What changes when a minibinder for signal peptidase I is mutated?

The target is signal peptidase I from Bauldia sp., and the sequence shown may be one domain of it.

Target sequence: MCATLLMLTLAVTDPAATVFTIPSVSGVPGLMPGDAIVVLSYTAERQPERGDLAVYRGQQDRAVHNVHRIVGLPGERIQMIGGALLIDGEAVERTEVGAYRLPETHGGREDAAGLYRETLPGGVTFETLDIDPDGFLDDTPVFDVPADSYFVLGDNRDNAADSRISAVGAIPRADLAGYVDRVACRGEAGR

Starting minibinder, 64 residues: MRRQPYDIKLYLPDGDVILFVIDILPREGESAEEKVERHRKQLEYFARRRYRGRPEIKIYPREE

Modelled complex:
């Protein structure tokens, strides 16, 4: 219903846009399961930028699409220390702004996730979740982002298989299909 | 305690192995073994949401 109505509208106003339905929690709170998102392709005039919610193809299954935020650009060094993102050794601004209640506990706890606001170099500001401030992906080695590749993180930091996982790694530019332009409607089924 | 990298291997039922590396930093009063076991529980939860079946998870210090 939500995605069907949106596609009829786009066929009239923006036929180049693609609609996706979000299947996972890795983009919470910005992207909720069941959300219909409008995706625009990268072009010569619109290249990937830091802070984009990028849609990318899976490396093992090219038919699978994933959506995560670009935080590292080609040639940069990315690291997680204590849950903080470091880019070329400098910590990204990160402020705890509240709590986010999740229906499921992590590690047997009945905790609300910490809700943070982060501001990337260049000024993109967004919210992230930290379910366990001492999670297994809160401390990583340094990752060197290859030329023509981008480092992505899910905004739900402890519940995302993103570039911190070797099987995903940095995403080659050729695998970046597009970016989220907007959330057109919220899903009903994921609540 | 000093940061120490640990290798994590997820052995999937279809025969694939997912490898990644994390740093272990125990909390004050926590042993490295206690920290690894807590991360094992987190990894079990993470893997159950990502992969079919029950992956076998092995975590060990990275050799120099």
């Amino acid at each position: 219903m939500c995605a069907t109505l949106l596609m009829l509208t786009l066929a009239v106003t923006d036929p180049a846009a693609t609609v996706f339905t979000i299947p996972s929690v890795s983009g919470v709170p910005g992207l909720m399961p069941g959300d219909a998102i409008v995706v625009l392709s990268y072009t010569a005039e619109r290249q990937p930028e830091r802070g984009d919610l990028a849609v990318y193809r899976g490396q093992q299954d090219r038919a699978v699409h994933n959506v995560h935020r670009i935080v590292g650009l080609p040639g940069e060094r990315i690291q997680m220390i204590g849950g903080a993102l470091l880019i070329d050794g400098e910590a990204v601004e990160r402020t705890e702004v509240g709590a986010y209640r999740l229906p499921e506990t992590h590690g047997g706890r009945e905790d609300a996730a910490g809700l943070y606001r982060e501001t990337l170099p260049g000024g993109v500001t967004f919210e992230t979740l930290d379910i366990d401030p001492d999670g297994f992906l809160d401390d990583t080695p340094v990752f060197d982002v290859p030329a023509d590749s981008y480092f992505v993180l899910g905004d739900n930091r402890d519940n995302a298989a993103d570039s911190r996982i070797s099987a995903v790694g940095a995403i080659p530019r050729a695998d970046l299909a597009g970016y989220v332009d907007r959330v057109a409607c919220r899903g009903e089924a994921g609540r | 305690m000093r940061r120490q990298p640990y290798d994590i291997k997820l052995y999937l039922p279809d025969g694939d192995v997912i490898l990644f590396v994390i740093d272990i930093l125990p909390r004050e009063g926590e042993s490295a073994e206690e920290k690894v076991e807590r991360h094992r529980k987190q990894l079990e939860y993470f893997a159950r949401r990502r992969y079919r079946g029950r992956p076998e998870i092995k975590i060990y210090p990275r050799e120099e």

The structures here are computed, and each change in binding is likewise a prediction, not a measurement.

What happens if two residues on the binder's long helix change together, Gln42Trp/Phe46Tyr? The first swaps a polar side chain for a large aromatic one, and the second adds a hydroxyl to an aromatic ring. The starting design has no reliably predicted position on the target, so the old contacts of Gln42 and Phe46 are unknown. The double mutant is a poorer predicted binder, and the starting design stays the best design so far. The mutant's placement is just as uncertain, so contacts cannot explain the result.

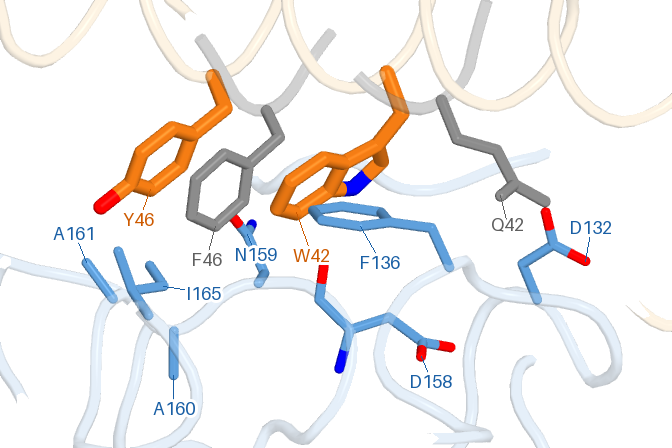
Gln42Trp/Phe46Tyr with the old side chains in gray, the new ones in orange and target residues in blue, including Asp132, Phe136 and Ile165. Dashes in these pictures mark polar contacts in a single prediction; the text goes by what most predictions agree on, which may be fewer bonds.

What if the mutations fall instead on the second strand and the loop after it, Val21Glu/Leu25Val? Again, the starting model gives no dependable contacts for either residue. This pair is predicted to bind far more tightly, and both mutations are carried forward. The model now places the binder with confidence: Glu21 rests against the target's Pro141, and Val25 against its Asp139. The two changes came together, so the gain cannot be assigned to either one, and the contacts alone do not show why it is so large.

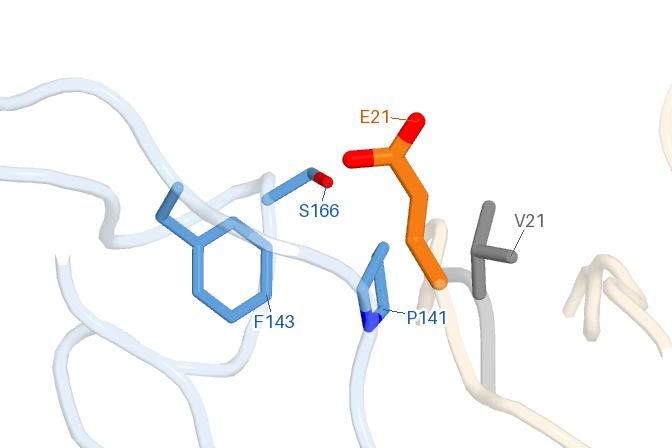
Val21Glu beside the target's Pro141, Phe143 and Ser166.

Can the strand accept a proline, in Leu19Pro/Leu43Val? Leu19 pairs backbone to backbone with the target's Ser166 and also packs against it, while Leu43, on the helix, packs against Phe136. Predicted affinity is higher, and this pair joins the best design so far. Pro19 and Val43 keep those contacts. Elsewhere, the binder's Ile8 and Ile22 now reach Phe136, though Ile18 loses Ala167. A likely reason is the extra nonpolar contact around the aromatic Phe136.

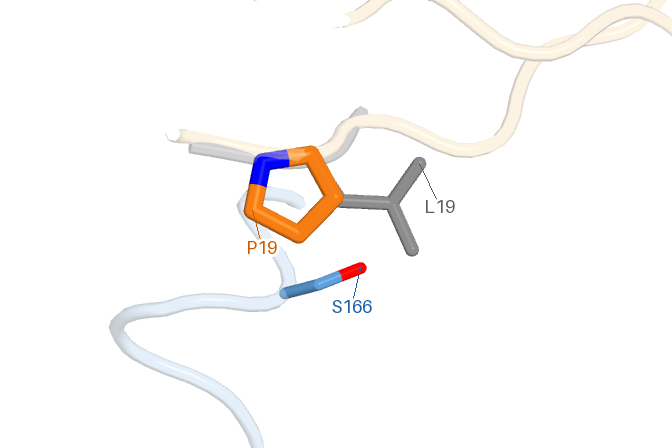
Leu19Pro beside the target's Ser166.

Does the loop position tolerate a negative charge, in Val25Glu/Arg62Thr? Val25 lies against Asp139, and Arg62, near the binder's end, only grazes Pro141. The change is predicted to be strongly deleterious, so Val25 and Arg62 stay. The model no longer finds a dependable placement. Glu25 would bring a negative charge close to the negative Asp139, and repulsion there may contribute.

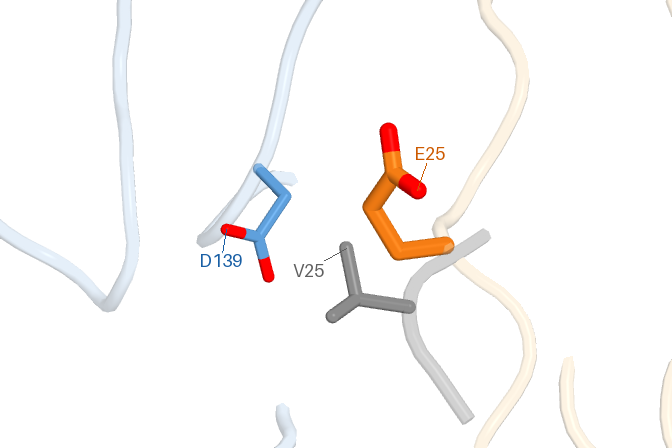
Val25Glu beside the target's Asp139.

Would an uncharged polar residue do better there, in Ile18Leu/Val25Gln? Ile18, on the second strand, lightly touches the target's Gln60, Ile165 and Ala167; Val25 still sits against Asp139. This version is predicted to bind more weakly and is set aside. Leu18 keeps its light touch on Gln60 and Ala167 but not Ile165, Gln25 holds no lasting contact, and Ile8 loses Phe136. Perhaps polar Gln is a poor substitute for the compact, nonpolar Val, though the two mutations are not separated.

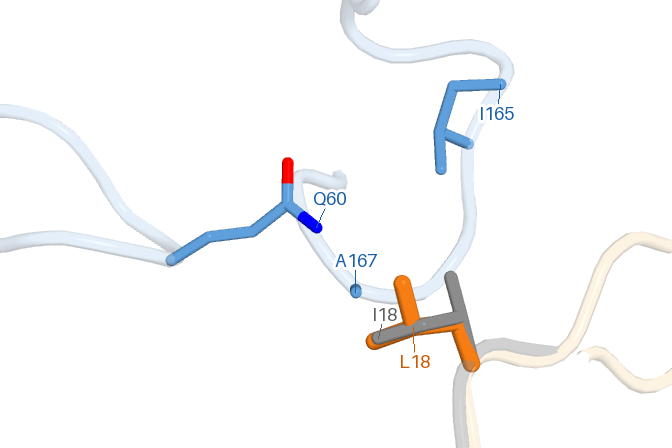
Ile18Leu beside the target's Gln60, Ile165 and Ala167.

What do two positive side chains contribute, if the step is Arg3Trp/Lys35Glu? Arg3, near the binder's start, forms a salt bridge with Asp139, hydrogen-bonds to the backbone of Met80 and Thr140, and packs against Ile81 and Asp139. Lys35, on the helix, forms a salt bridge with Asp134. The double mutant is a far poorer predicted binder, and the best design so far is unchanged. No reliable placement remains. Trp cannot replace the charge of Arg3, and Glu35 would face Asp134 with the same charge, so lost attraction is a reasonable inference.

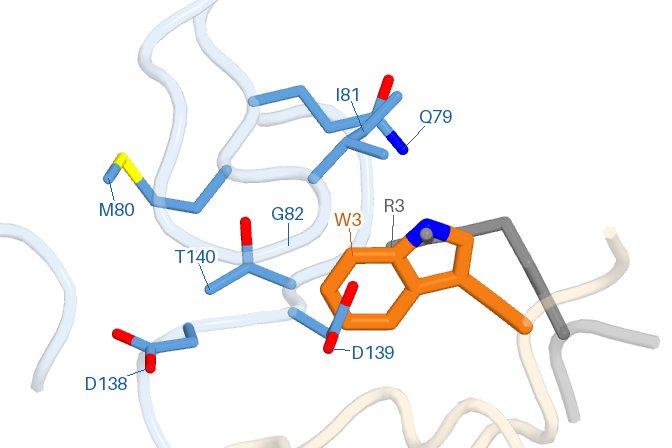
Arg3Trp laid onto the earlier design's pose, near the target's Met80, Ile81, Asp139 and Thr140.

Could a strand residue gain from a longer, charged side chain, in Ile22Lys/Arg49Glu? Ile22 packs against Phe136, and the helix's Arg49 hydrogen-bonds to Asn159. Predicted affinity is much lower, and neither mutation is kept. Lys22 still packs against Phe136 and even gains hydrogen bonds to the backbone of Phe136 and Asp139, but Glu49 only brushes Asn159. The whole binder shifts, and Arg3 loses its backbone bonds to Met80 and Thr140 and its packing on Ile81. Those losses may outweigh the new bonds.

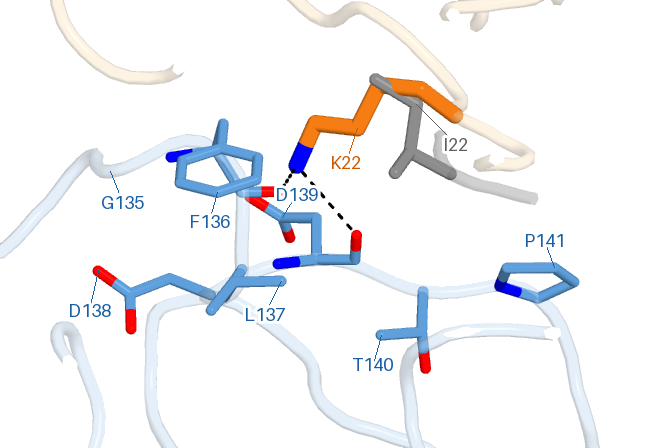
Ile22Lys near the target's Phe136, Asp139, Thr140 and Pro141.

Is positive charge enough at position 3, in Arg3Lys/Phe20Tyr? Arg3 has the contacts with Met80, Ile81, Asp139 and Thr140 already described, and Phe20, on the second strand, packs against Phe136 and Ile165. The pair is predicted to be highly deleterious, so Arg3 and Phe20 remain. Confidence in the placement disappears. Tyr20 adds a polar group at a nonpolar site, which may hurt, but the blame cannot be divided between the two mutations.

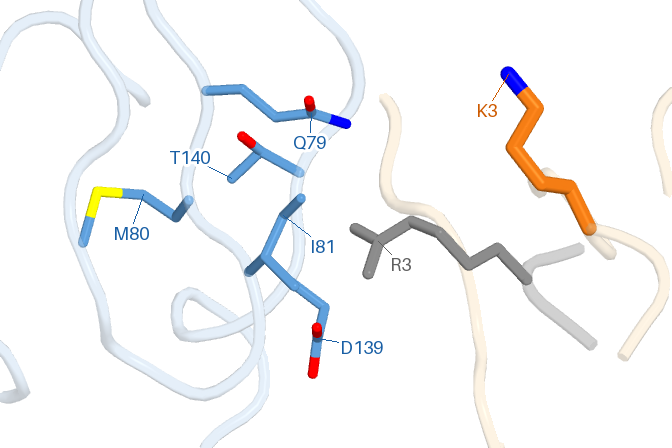
Arg3Lys laid onto the earlier design's pose, near the target's Met80, Ile81, Asp139 and Thr140.

What if a strand residue becomes greasy while a helix residue becomes smaller, in Asp23Leu/Gln42Ser? Asp23 pairs backbone to backbone with Asp139 and packs on Asp139 and Thr140. Gln42 hydrogen-bonds to Asp132 and to the backbone of Asp134 and Phe136, and packs on Gly135. This binder is predicted to bind far more weakly and is not carried forward. Leu23 keeps its contacts and adds Pro141, but Ser42 only skims Asp132 and Phe136. Arg3 also loses its salt bridge and its backbone bonds. Ser is shorter than Gln, which may be why it cannot keep the same grip.

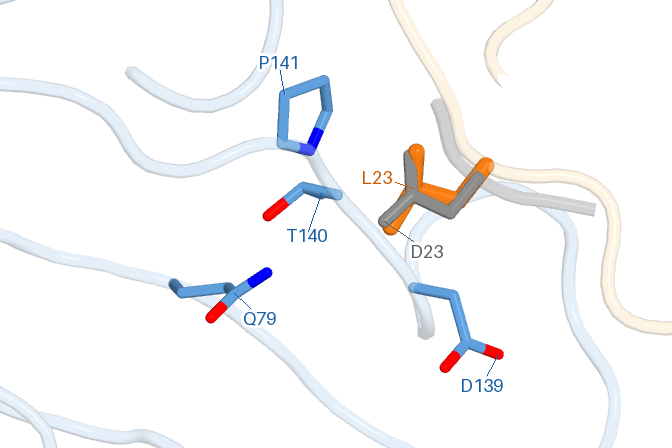
Asp23Leu near the target's Asp139, Thr140 and Pro141.

How does a triple change fare, in Arg3Glu/Phe20Leu/Arg50His? Arg3 and Phe20 hold the contacts given above, while Arg50, on the helix, just reaches Ala161. The triple mutant is a much poorer predicted binder, and all three original residues stay. Its placement is no longer dependable. Glu3 would set a negative charge near Asp139, a plausible source of repulsion, although the other two mutations could also matter.

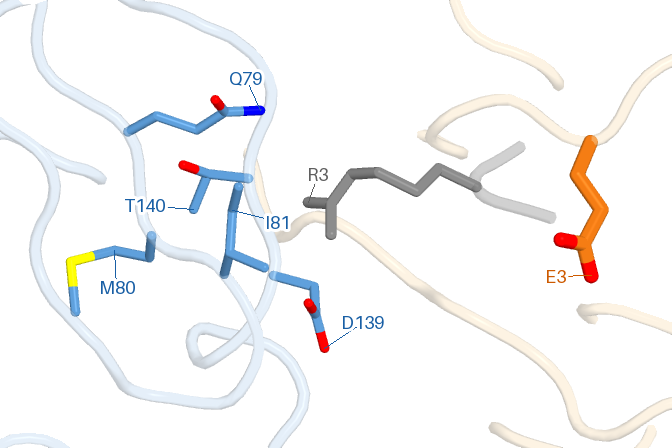
Arg3Glu laid onto the earlier design's pose, near the target's Met80, Ile81, Asp139 and Thr140.

Would histidine serve at position 3, in Arg3His/Glu21Asp? Arg3 still bonds and packs as before, and Glu21 rests against Pro141. Predicted affinity falls sharply, so both mutations are dropped. The model again loses its placement. Asp is shorter than Glu, and His is smaller than Arg and usually less charged, so either could reach its partners less well; this step does not tell them apart.

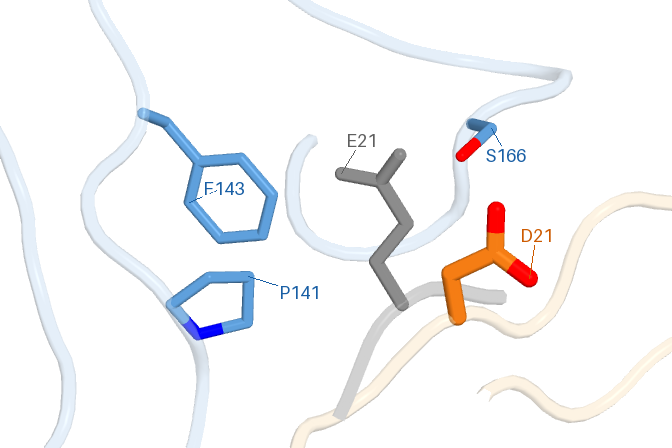
Glu21Asp laid onto the earlier design's pose, near the target's Pro141, Phe143 and Ser166.

What if two neighbors on the helix shrink, in Arg50Asn/Tyr51Gly? Arg50 only just meets Ala161, and Tyr51 has no lasting contact with the target. Even so, the change is predicted to be severely deleterious, and the best design so far keeps Arg50 and Tyr51. The placement becomes unreliable. Such slight earlier contacts do not explain so large a loss.

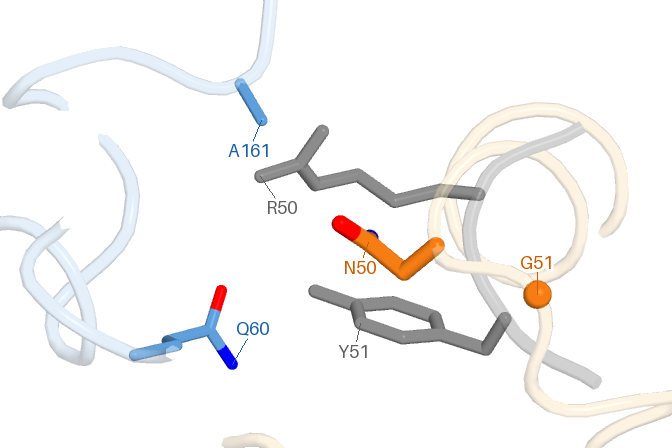
Arg50Asn/Tyr51Gly laid onto the earlier design's pose, near the target's Gln60 and Ala161.

Can a flexible nonpolar residue stand in for an aromatic one, in Phe20Met/Tyr45Arg? Phe20 packs against Phe136 and Ile165, and Tyr45, on the helix, lightly touches Gly107. The pair is a better predicted binder, and both mutations are carried forward. Met20 keeps both of Phe20's contacts, Arg45 forms a salt bridge with Asp132, and Arg49 now packs on Asn159. The new pairing of opposite charges probably helps.

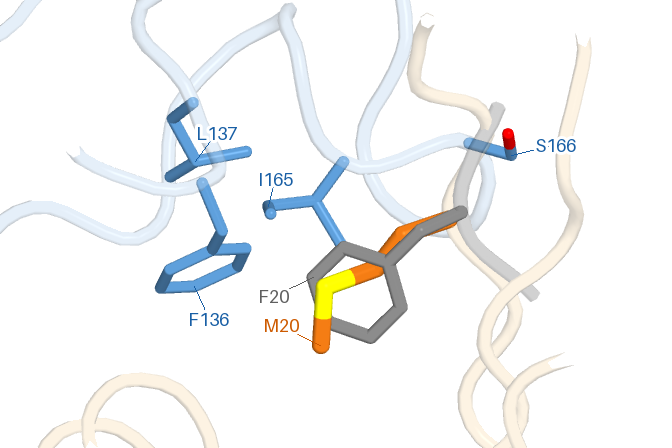
Phe20Met near the target's Phe136, Leu137, Ile165 and Ser166.

What if that strand position turns acidic while two helix arginines change, in Met20Asp/Arg49Lys/Arg50Leu? Met20 packs on Phe136 and Ile165, and Arg49 on Asn159. Arg50 now hydrogen-bonds to the backbone of Asn159 and packs on Ala160. The triple mutant is predicted to bind far more weakly, and none of it is kept. No trustworthy placement survives. Asp20 would put a charge against nonpolar neighbors, a likely problem, but the arginine changes may share the blame.

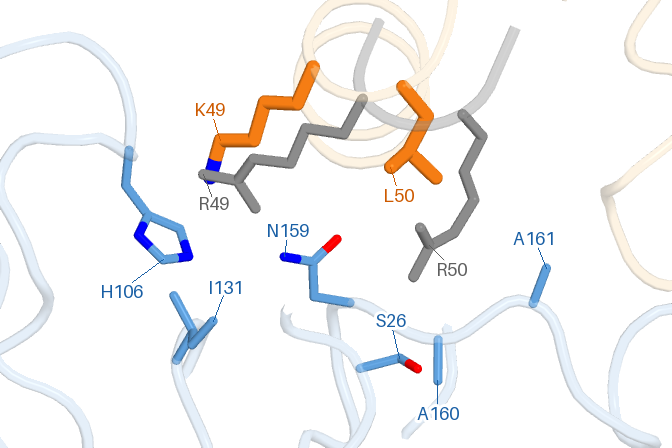
Arg49Lys/Arg50Leu laid onto the earlier design's pose, near the target's Asn159, Ala160 and Ala161.

Do nonpolar side chains suit the edges of this site, in Glu21Met/Arg50Val/Pro55Ala? Glu21 packs on Pro141, Arg50 bonds to the backbone of Asn159 and packs on Ala160, and Pro55, in a loop, has no lasting contact. Predicted affinity is higher, and all three mutations are adopted. Met21 packs on both Pro141 and Phe143. Val50 gives up the hydrogen bond but packs on Asn159 and Ala161. Ala55 still touches nothing steadily. Arg49 gains a salt bridge with Asp132, while Phe46 gains Leu137 and loses Ala161. Met21's nonpolar match to Pro141 and Phe143 may help, though no single mutation can be credited.

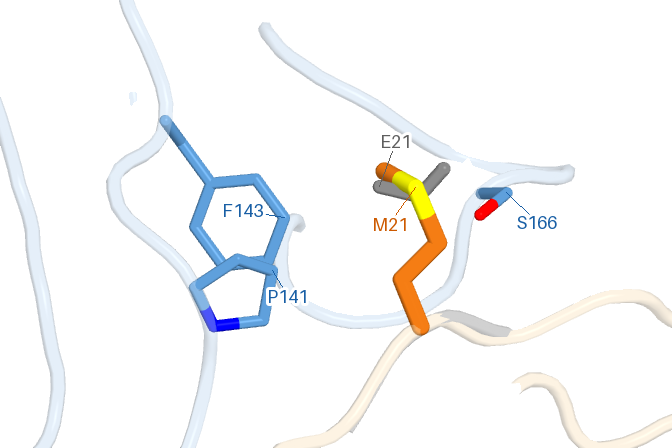
Glu21Met near the target's Pro141, Phe143 and Ser166.

This is the overall best design, predicted to bind far more tightly than the starting one: MRRQPYDIKLYLPDGDVIPMMIDIVPREGESAEEKVERHRKQVERFARRVYRGRAEIKIYPREE

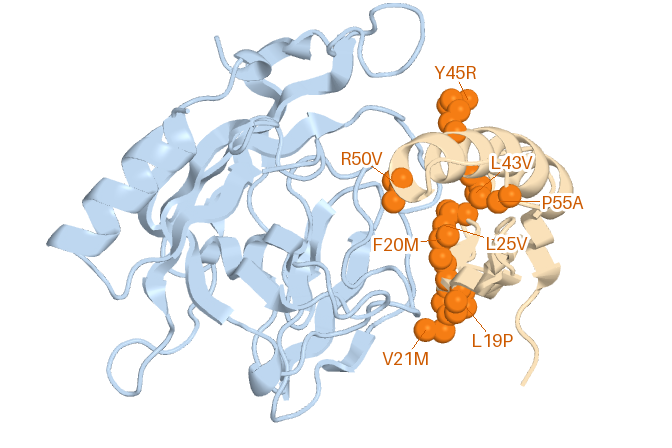
The whole final complex, with the target in pale blue, the binder in pale orange and the side chains that differ from the start as orange spheres.

What does this target want from a binder? The predictions favor nonpolar side chains around Phe136, here supplied by Ile8, Met20, Ile22, Val43 and Phe46. Position 20 accepts Phe or Met; Tyr, Leu and Asp appear only in failed combinations. Around this core, the target's acidic residues favor positive partners: Arg3 for Asp139; Arg27, Lys35 and Arg38 for Asp134; Arg45 and Arg49 for Asp132. Arg3 looks especially hard to replace, since Trp, Lys, Glu and His all accompany large predicted losses, though always alongside other mutations.

Gln42 is worth keeping for its bonds to the backbone of Asp134 and Phe136, as are the backbone pairings of Pro19 with Ser166 and Asp23 with Asp139. Position 25 favors small, nonpolar Val over Glu or Gln. Position 21 works with Glu or Met, and position 50 with Arg or Val. The clearest things to avoid are negative charges facing Asp134 or Asp139, and charge at position 20. Because most mutations were tried in combination, these are preferences to test, not rules.